Nanobody mutations against an Actinopolyspora BRCT domain-containing protein

The target was a BRCT domain-containing protein from Actinopolyspora.

Target sequence: MYFNGTTILLIGGSAELEKFREWARRSGFRLAGRVGPEVRYVIADEDVLDGSCTPEQGRMLARARGSGLECLSPATGQSCLRMLLEGRTPEVGRSGTVLTGGR

Starting nanobody (numbered sequentially, like the target): ELQLVESGGGLVQAGGSLTVSCAASGRTFGLPLVGWSRQAPGKERELVAGIISRGPAAYADTVKGRFTISRDNAKNTLYLQMNSLKPEDTAMYYCAAVQQRSSSEPYEYWGQGTQVTVSG

Predicted complex (target, then binder):
């Protein structure tokens, strides 16, 4: 699967987010600096998602959420986008193993 | 805890159509990715269709144009409409989801599956 031209908004300045930025660029995503109609995914530092952020970061996050965009951590965003790009499902045995019918 | 239960599998002739469903229950919010994977005998499980948040649906090349994923958030149900089925589509079909967690790695879920068998 290929996401040519898909636009991602990044909010934050952590090393983890910068690693995500580089991965996203290599993978063919566009990166935006502000909320706009072209933005399809929002990746924000966990601190920003938790409210430990600058006023500007907080306003960007609130605006993205007000536009109906789901805001993801770098780990979640990379996991989701990587699975769609590569067409692979995650392996059993990490935290979050599925238990069906047995709960 | 999130639970995913697939249904709607069965036997269908090549060229036919089938819709499988996935009912989600328990903690059904915070699911940035939902999708369908499949596993044929002796093969690795592969994601065939997925949706991230409100983004466009994405499909594996082997099913593009034939399969359609859709999501009904009011019913917490995910669907896979499969048209123009081929014998190579024979597999166990699993609903898949990724659940966002605040400060840990995301949880990855799938159900026990529903069998789709394409004859002819």
């Amino acid at each position: 699967m290929y996401f040519n031209g898909t636009t991602i908004l990044l909010i934050g300045g952590s090393a983890e987010l910068e690693k995500f930025r580089e991965w996203a660029r290599r993978s063919g995503f566009r990166l935006a600096g502000r909320v706009g109609p072209e933005v399809r995914y929002v990746i924000a530092d966990e601190d920003v998602l938790d409210g430990s952020c600058t006023p500007e970061q907080g306003r960007m996050l609130a605006r993205a959420r007000g536009s109906g965009l789901e805001c993801l951590s770098p780990a979640t965003g990379q996991s989701c986008l990587r699975m769609l790009l590569e067409g692979r499902t995650p392996e059993v045995g990490r935290s979050g193993t599925v238990l069906t019918g047995g709960r | 805890e999130l639970q995913l239960v697939e249904s709607g599998g069965g036997l269908v002739q090549a060229g036919g159509s089938l819709t499988v469903s996935c009912a989600a229950s328990g903690r059904t919010f915070g699911l940035p990715l939902v999708g369908w994977s499949r596993q044929a005998p002796g093969k690795e499980r592969e994601l065939v269709a997925g949706i991230i948040s409100r983004g466009p649906a994405a499909y594996a090349d082997t099913v593009k144009g034939r399969f359609t994923i859709s999501r009904d958030n009011a019913k917490n149900t995910l669907y896979l409409q499969m048209n123009s089925l081929k014998p190579e589509d024979t597999a166990m079909y699993y609903c898949a989801a990724v659940q966002q967690r605040s400060s840990s790695e995301p949880y990855e879920y799938w159900g026990q599956g529903t069998q789709v068998t394409v004859s002819g």

All structures and changes in binding were predicted by computer, not measured in the lab.

1. Were the binder to take on histidine in place of Arg54 and threonine in place of Tyr59, the predicted result would be essentially unchanged binding. His54 kept arginine's hydrogen bond to the backbone of target Gly68 but not its packing there, and residue 59 only grazed target Met1 either way. The starting design remained the incumbent, the best so far.

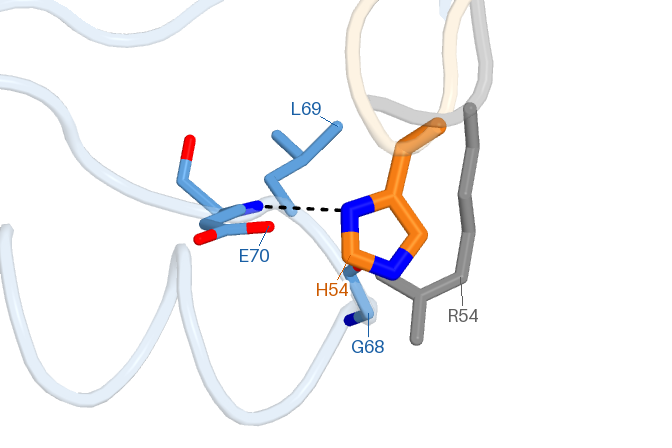
Histidine in place of Arg54 near target Gly68, Leu69 and Glu70, with the old side chain gray, the new one orange and target residues blue. Here and below, any dashes link polar atoms that lie close in one sampled model; the text follows the consensus of the predictions, so the two can differ.

2. According to the prediction, valine in place of Gln100 and serine in place of Tyr107 made the binder no better or worse at holding the target. Val100 still lay against target Thr76 but could not hydrogen-bond to the Ser73 backbone, suggesting that this bond was dispensable. Ser107 scarcely reached the target, and the pose shifted.

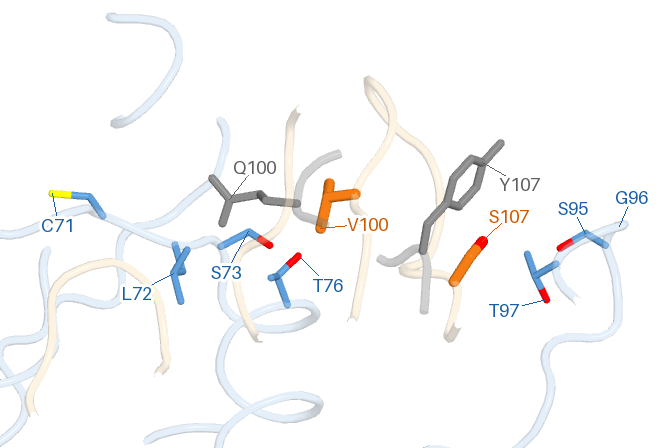
Valine in place of Gln100 and serine in place of Tyr107, with target Ser73, Thr76 and Thr97.

3. With serine in place of Gln100 and asparagine in place of Arg101, predicted binding remained comparable. Ser100 likewise kept contact with target Thr76 while giving up the bond to Ser73. Residue 101 had no steady partner before or after.

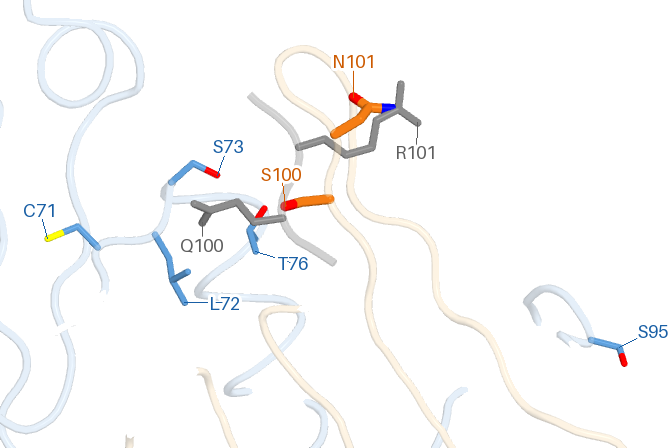
Serine in place of Gln100 and asparagine in place of Arg101, with target Ser73 and Thr76.

4. Introduced into the incumbent, threonine in place of Ala58 and arginine in place of Ser103 produced a gain in predicted binding. Thr58 rested on target Met1 and Phe3, as alanine had. Where serine had lacked steady contact, Arg103 in CDR3 formed salt bridges with target Asp47 and Asp50, plus packing and a backbone hydrogen bond with Glu46. A positive charge reaching this acidic patch seemed the likelier cause, though it was not tested alone. Both mutations were carried forward.

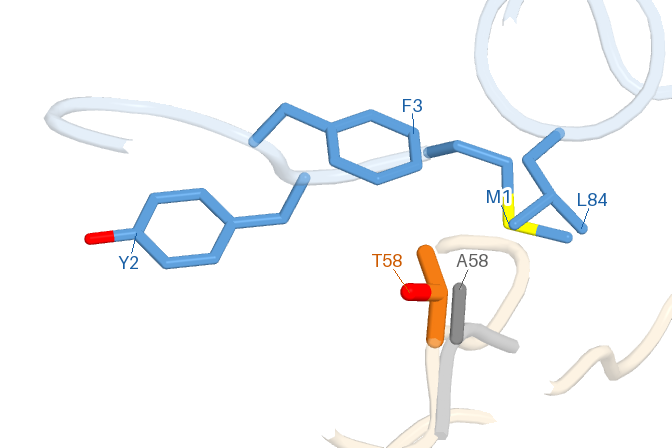
Threonine in place of Ala58, with target Met1, Phe3 and Leu84.

5. With leucine in place of Ile52 and serine in place of Arg103, computed binding was worse than the incumbent's. Leu52 kept target Tyr41, Cys80 and Leu84 but lost Leu81, Ser103 let go of the acidic patch, and the pose moved. Either loss could have contributed.

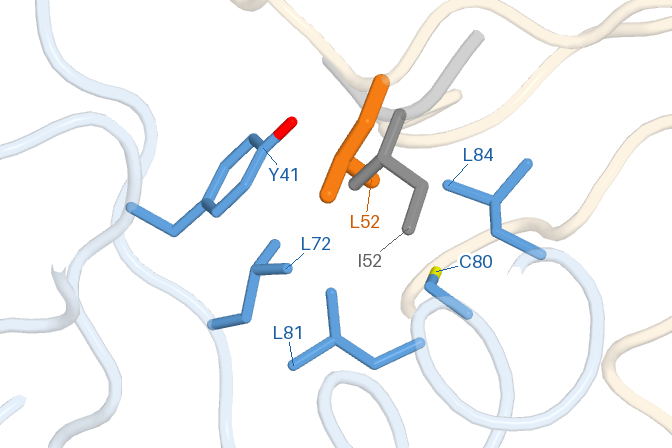
Leucine in place of Ile52, with target Tyr41, Cys80, Leu81 and Leu84.

6. Were the binder to adopt tryptophan in place of Glu105 and asparagine in place of Pro106, a loss of binding would be expected. Glu105 had only brushed target Ala75, whereas Trp105 lay against the target's tail, Leu99 to Gly101. Asn106 hydrogen-bonded to target Thr76 but lost proline's contact with Ala75, and binder Gln100 lost contacts too. Removing the rigid proline may have unsettled the loop.

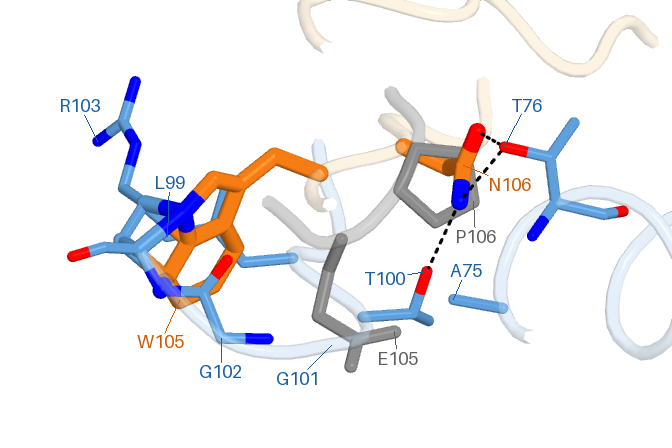
Asparagine in place of Pro106 and tryptophan in place of Glu105, with target Ala75, Thr76 and Leu99 to Gly101.

7. According to the prediction, leucine in place of Thr58 and isoleucine in place of Glu105 left the binder's hold about the same. Leu58 exchanged target Met1 for Leu84 while keeping Phe3, and Ile105 found no steady partner. Hydrogen bonds were both gained and lost elsewhere, perhaps offsetting each other. Neither mutation was kept.

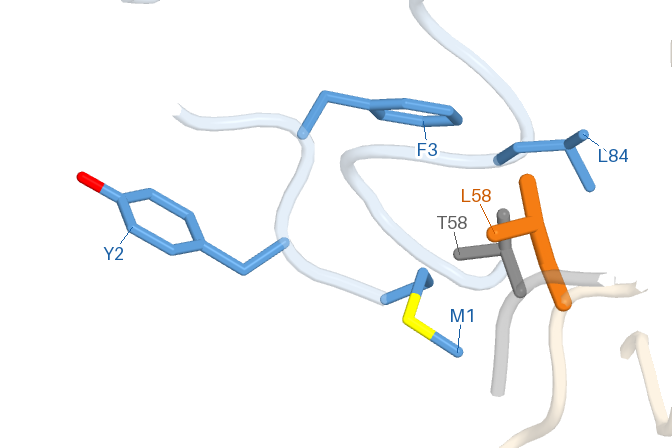
Leucine in place of Thr58, with target Met1, Phe3 and Leu84.

8. With phenylalanine in place of Gln100 and threonine in place of Tyr109, predicted binding deteriorated sharply. Gln100 had hydrogen-bonded to target Ser73 and Thr76, and Tyr109 had lain along target Gly96 to Val98. The variant could not be placed reliably, so crowding by the new ring and loss of the tyrosine's packing remained guesses.

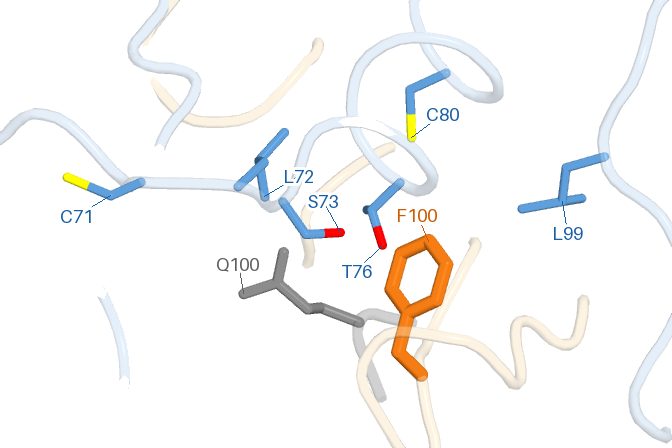
Phenylalanine in place of Gln100, with target Leu72, Ser73 and Thr76.

9. Introduced into the incumbent, histidine in place of Thr58 and glutamate in place of Gln100 produced no net change in modelled binding. His58 left target Met1, touched Phe3 and Leu84, and hydrogen-bonded to Tyr41. Glu100 held only target Thr76. In the shifted pose, binder Arg103 gained other contacts but lost its salt bridge to target Asp47. The incumbent stayed.

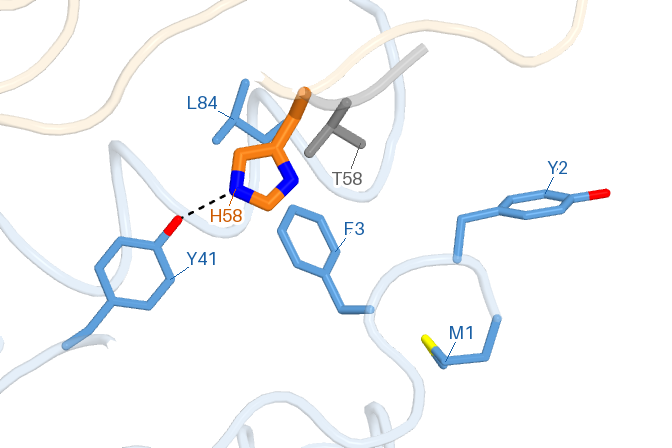
Histidine in place of Thr58, with target Phe3, Tyr41 and Leu84.

10. With alanine in place of both Thr58 and Pro106, predicted binding was far worse than the incumbent's. No dependable pose emerged. Since the starting design had accommodated Ala58, suspicion fell on losing Pro106, whose ring had sat against target Ala75 and Thr76.

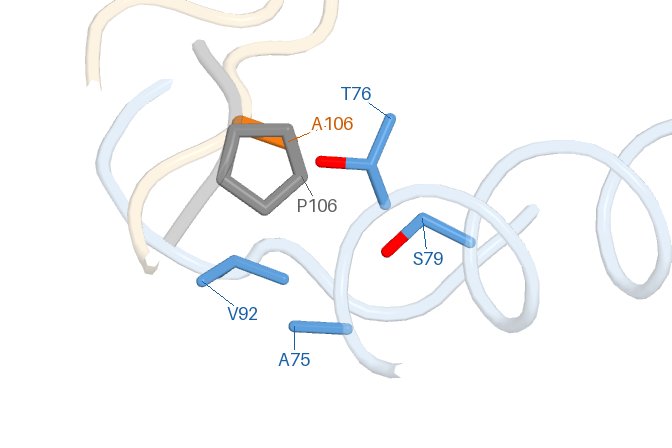
Alanine in place of Pro106, with target Ala75, Thr76 and Ser79.

11. Were the binder to take on aspartate in place of Pro32 and arginine in place of Gly50, the predicted result would be a large loss of binding. Pro32 had contacted target Leu72, Thr76 and Cys80, while Gly50 just reached Leu84. Charged side chains may have suited these largely nonpolar surroundings poorly, but there was no reliable pose to check.

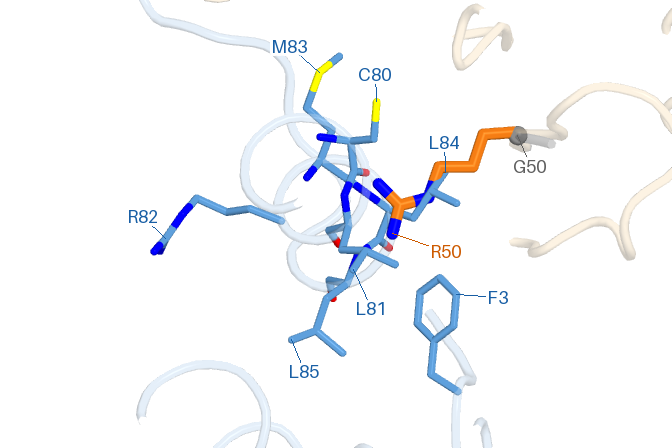
Arginine in place of Gly50, laid onto the earlier design's pose, with target Phe3 and Cys80 to Leu85.

12. According to the prediction, histidine in place of Pro32 and leucine in place of Thr58 made the binder worse at holding the target. His32 gained a hydrogen bond to target Glu70 but lost Cys80, and Leu58 touched only target Phe3. Leu58 had been tolerated in trial 7, which pointed tentatively to the bulkier residue at 32.

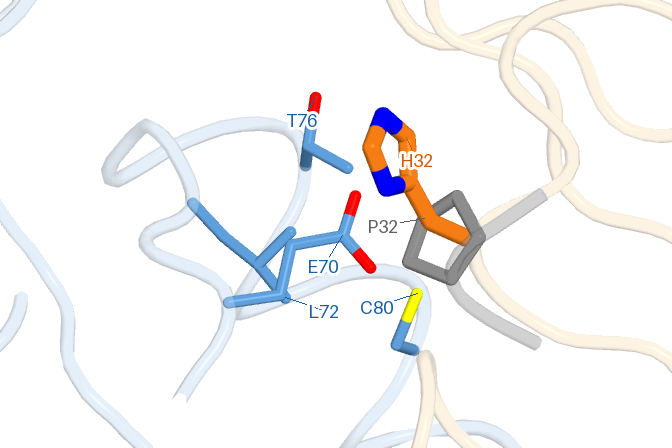
Histidine in place of Pro32, with target Glu70, Leu72, Thr76 and Cys80.

13. With glycine in place of Ser53 and alanine in place of Arg103, computed binding deteriorated. Gly53 lacked the hydroxyl that could hydrogen-bond to target Glu70, and Ala103 had neither the reach nor the charge for target Asp47 and Asp50. This echoed trial 5, again without isolating the arginine.

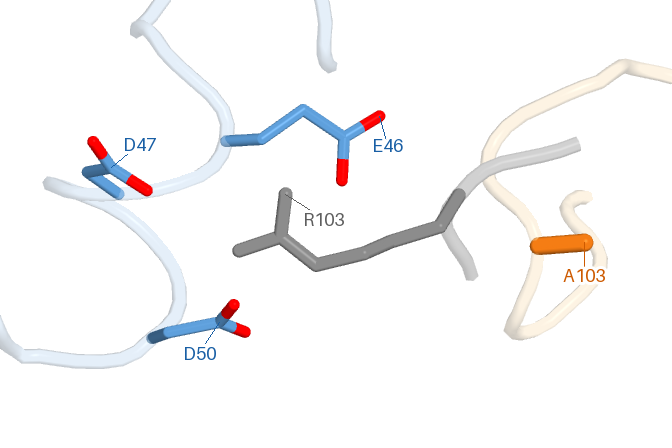
Alanine in place of binder Arg103, with target Glu46, Asp47 and Asp50.

14. Introduced into the incumbent, alanine in place of Pro32 and glutamate in place of Tyr107 produced a gain in predicted binding. Ala32 retained only target Leu72, and Glu107 gave up tyrosine's packing against target Arg94. Hydrogen bonds elsewhere also disappeared, so the contacts did not explain the gain. Both mutations were carried forward.

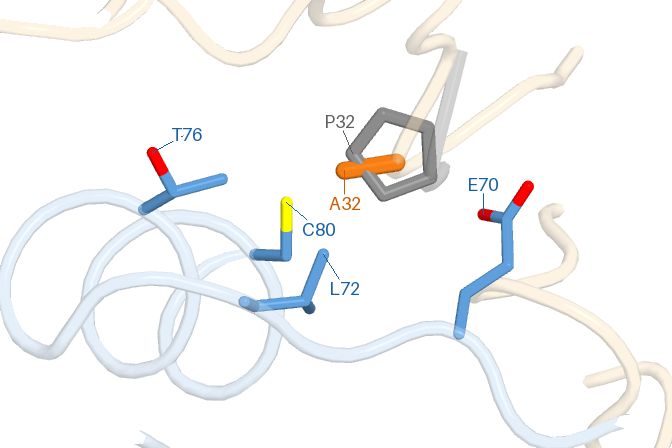
Alanine in place of Pro32, with target Leu72, Thr76 and Cys80.

15. With lysine in place of Gln100 and histidine in place of Arg103, modelled binding was worse than the incumbent's. Lys100 traded hydrogen bonds to target Cys71, Ser73 and Thr76 for a salt bridge with Glu70. His103 still reached target Glu46 and Asp50 but formed no salt bridges. Shorter and mostly uncharged, histidine was probably a poor substitute for arginine.

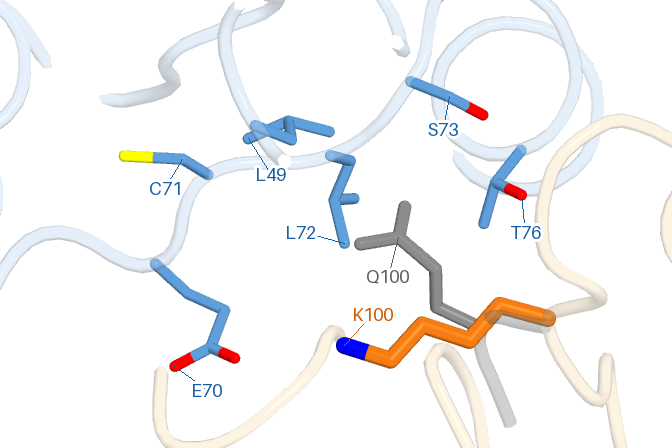
Lysine in place of Gln100, with target Glu70, Cys71, Ser73 and Thr76.

16. Were the binder to adopt phenylalanine in place of Leu33 and threonine in place of Ser53, an improvement in binding would be expected. Phe33 met target Cys80, Met83 and Leu84, as leucine had, and Thr53 added target Leu72 to its Glu70 contact. The pose shifted, bringing binder Val98 against target Ser79 and binder Trp110 against target Met83, while some other contacts lapsed. The ring and the extra methyl may have covered the nonpolar surface more fully. Both were carried forward.

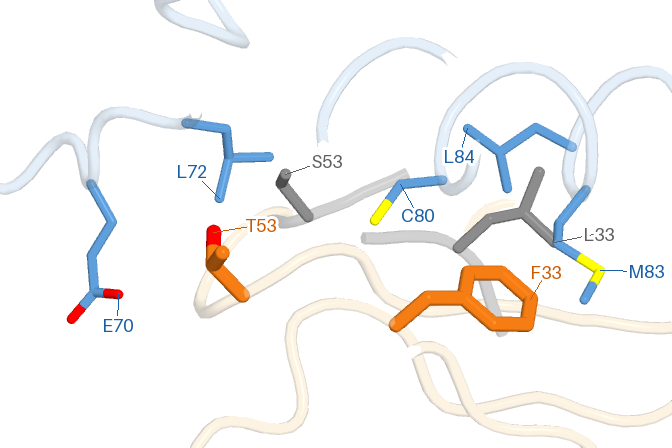
Phenylalanine in place of Leu33 and threonine in place of Ser53, with target Glu70, Leu72, Cys80, Met83 and Leu84.

17. According to the prediction, serine in place of Gly50 and lysine in place of Arg101 made the binder far worse at holding the target. Both positions only skimmed the target before and after, so their own contacts explained little. The pose moved, and binder Ile52 lost target Leu81. Together with trial 11, this hinted that position 50 had little room for a side chain.

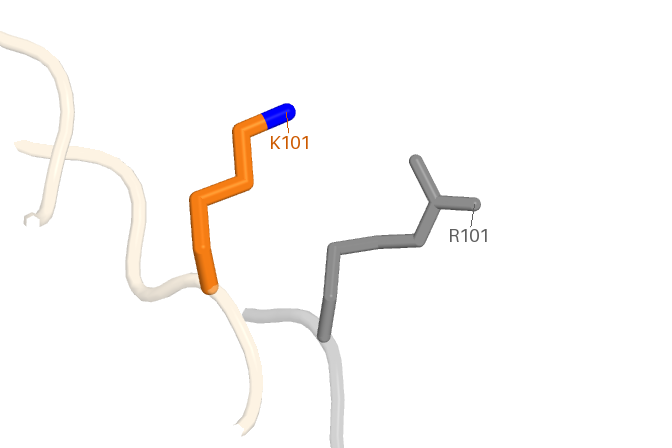
Lysine in place of Arg101, with no target residue near enough to draw.

18. With tyrosine in place of Arg103 and aspartate in place of Glu108, predicted binding deteriorated greatly. Tyr103 replaced the salt bridges to target Asp47 and Asp50 with hydrogen bonds, again suggesting that charge mattered. In the altered pose, Asp108 touched target Pro90 instead of Met83, which binder Trp110 also lost.

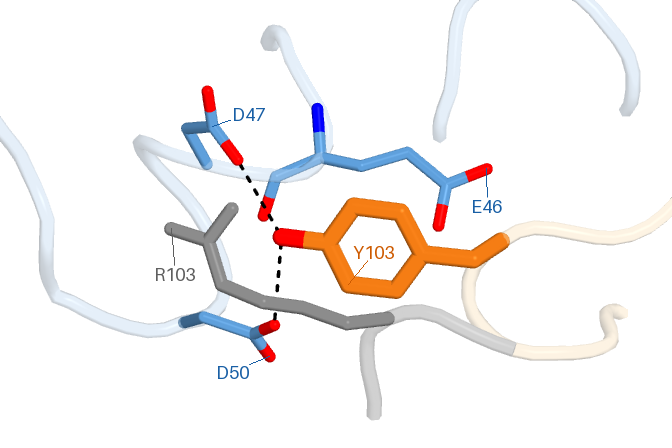
Tyrosine in place of binder Arg103, with target Glu46, Asp47 and Asp50.

The best design came from trial 16 and carried Ala32, Phe33, Thr53, Thr58, Arg103 and Glu107. Its interface was modelled with confidence, and its predicted binding was far better than the starting design's.

Final sequence: ELQLVESGGGLVQAGGSLTVSCAASGRTFGLAFVGWSRQAPGKERELVAGIITRGPATYADTVKGRFTISRDNAKNTLYLQMNSLKPEDTAMYYCAAVQQRSRSEPEEYWGQGTQVTVSG

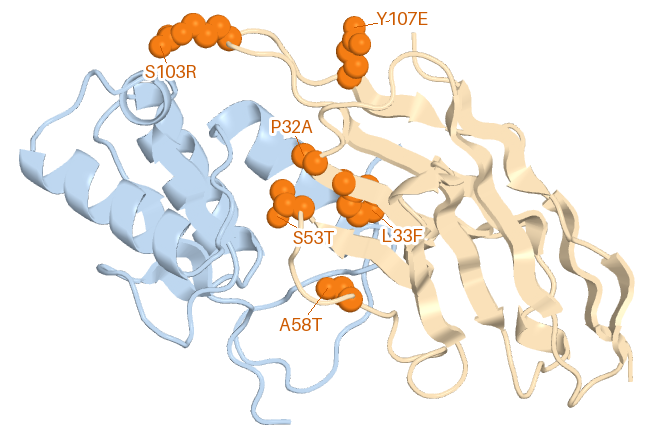
The final complex, with the target pale blue, the binder pale orange and side chains that differ from the start as orange spheres.

Because mutations came in pairs, preferences at single positions remained inferences. The predictions favored hydrophobic cover for the target helix bearing Cys80, Leu81, Met83 and Leu84, supplied by binder Phe33 and Ile52 with Leu47, Val98 and Trp110. They also favored a long, positive side chain, arginine, at binder position 103 against target Glu46, Asp47 and Asp50. Binder Pro106 suited target Ala75 and Thr76, and binder Thr53 suited target Glu70 and Leu72. In the final model, binder Arg45 and Arg54 added salt bridges to target Glu86 and Glu70, respectively.

Elsewhere on the binder, the predictions favored a small nonpolar residue at 32 and glycine at 50, while 58 and 100 accepted several side chains. They argued against replacing Arg103, Pro106 or Gly50, against aspartate or histidine at 32 and, less clearly, against phenylalanine or lysine at 100.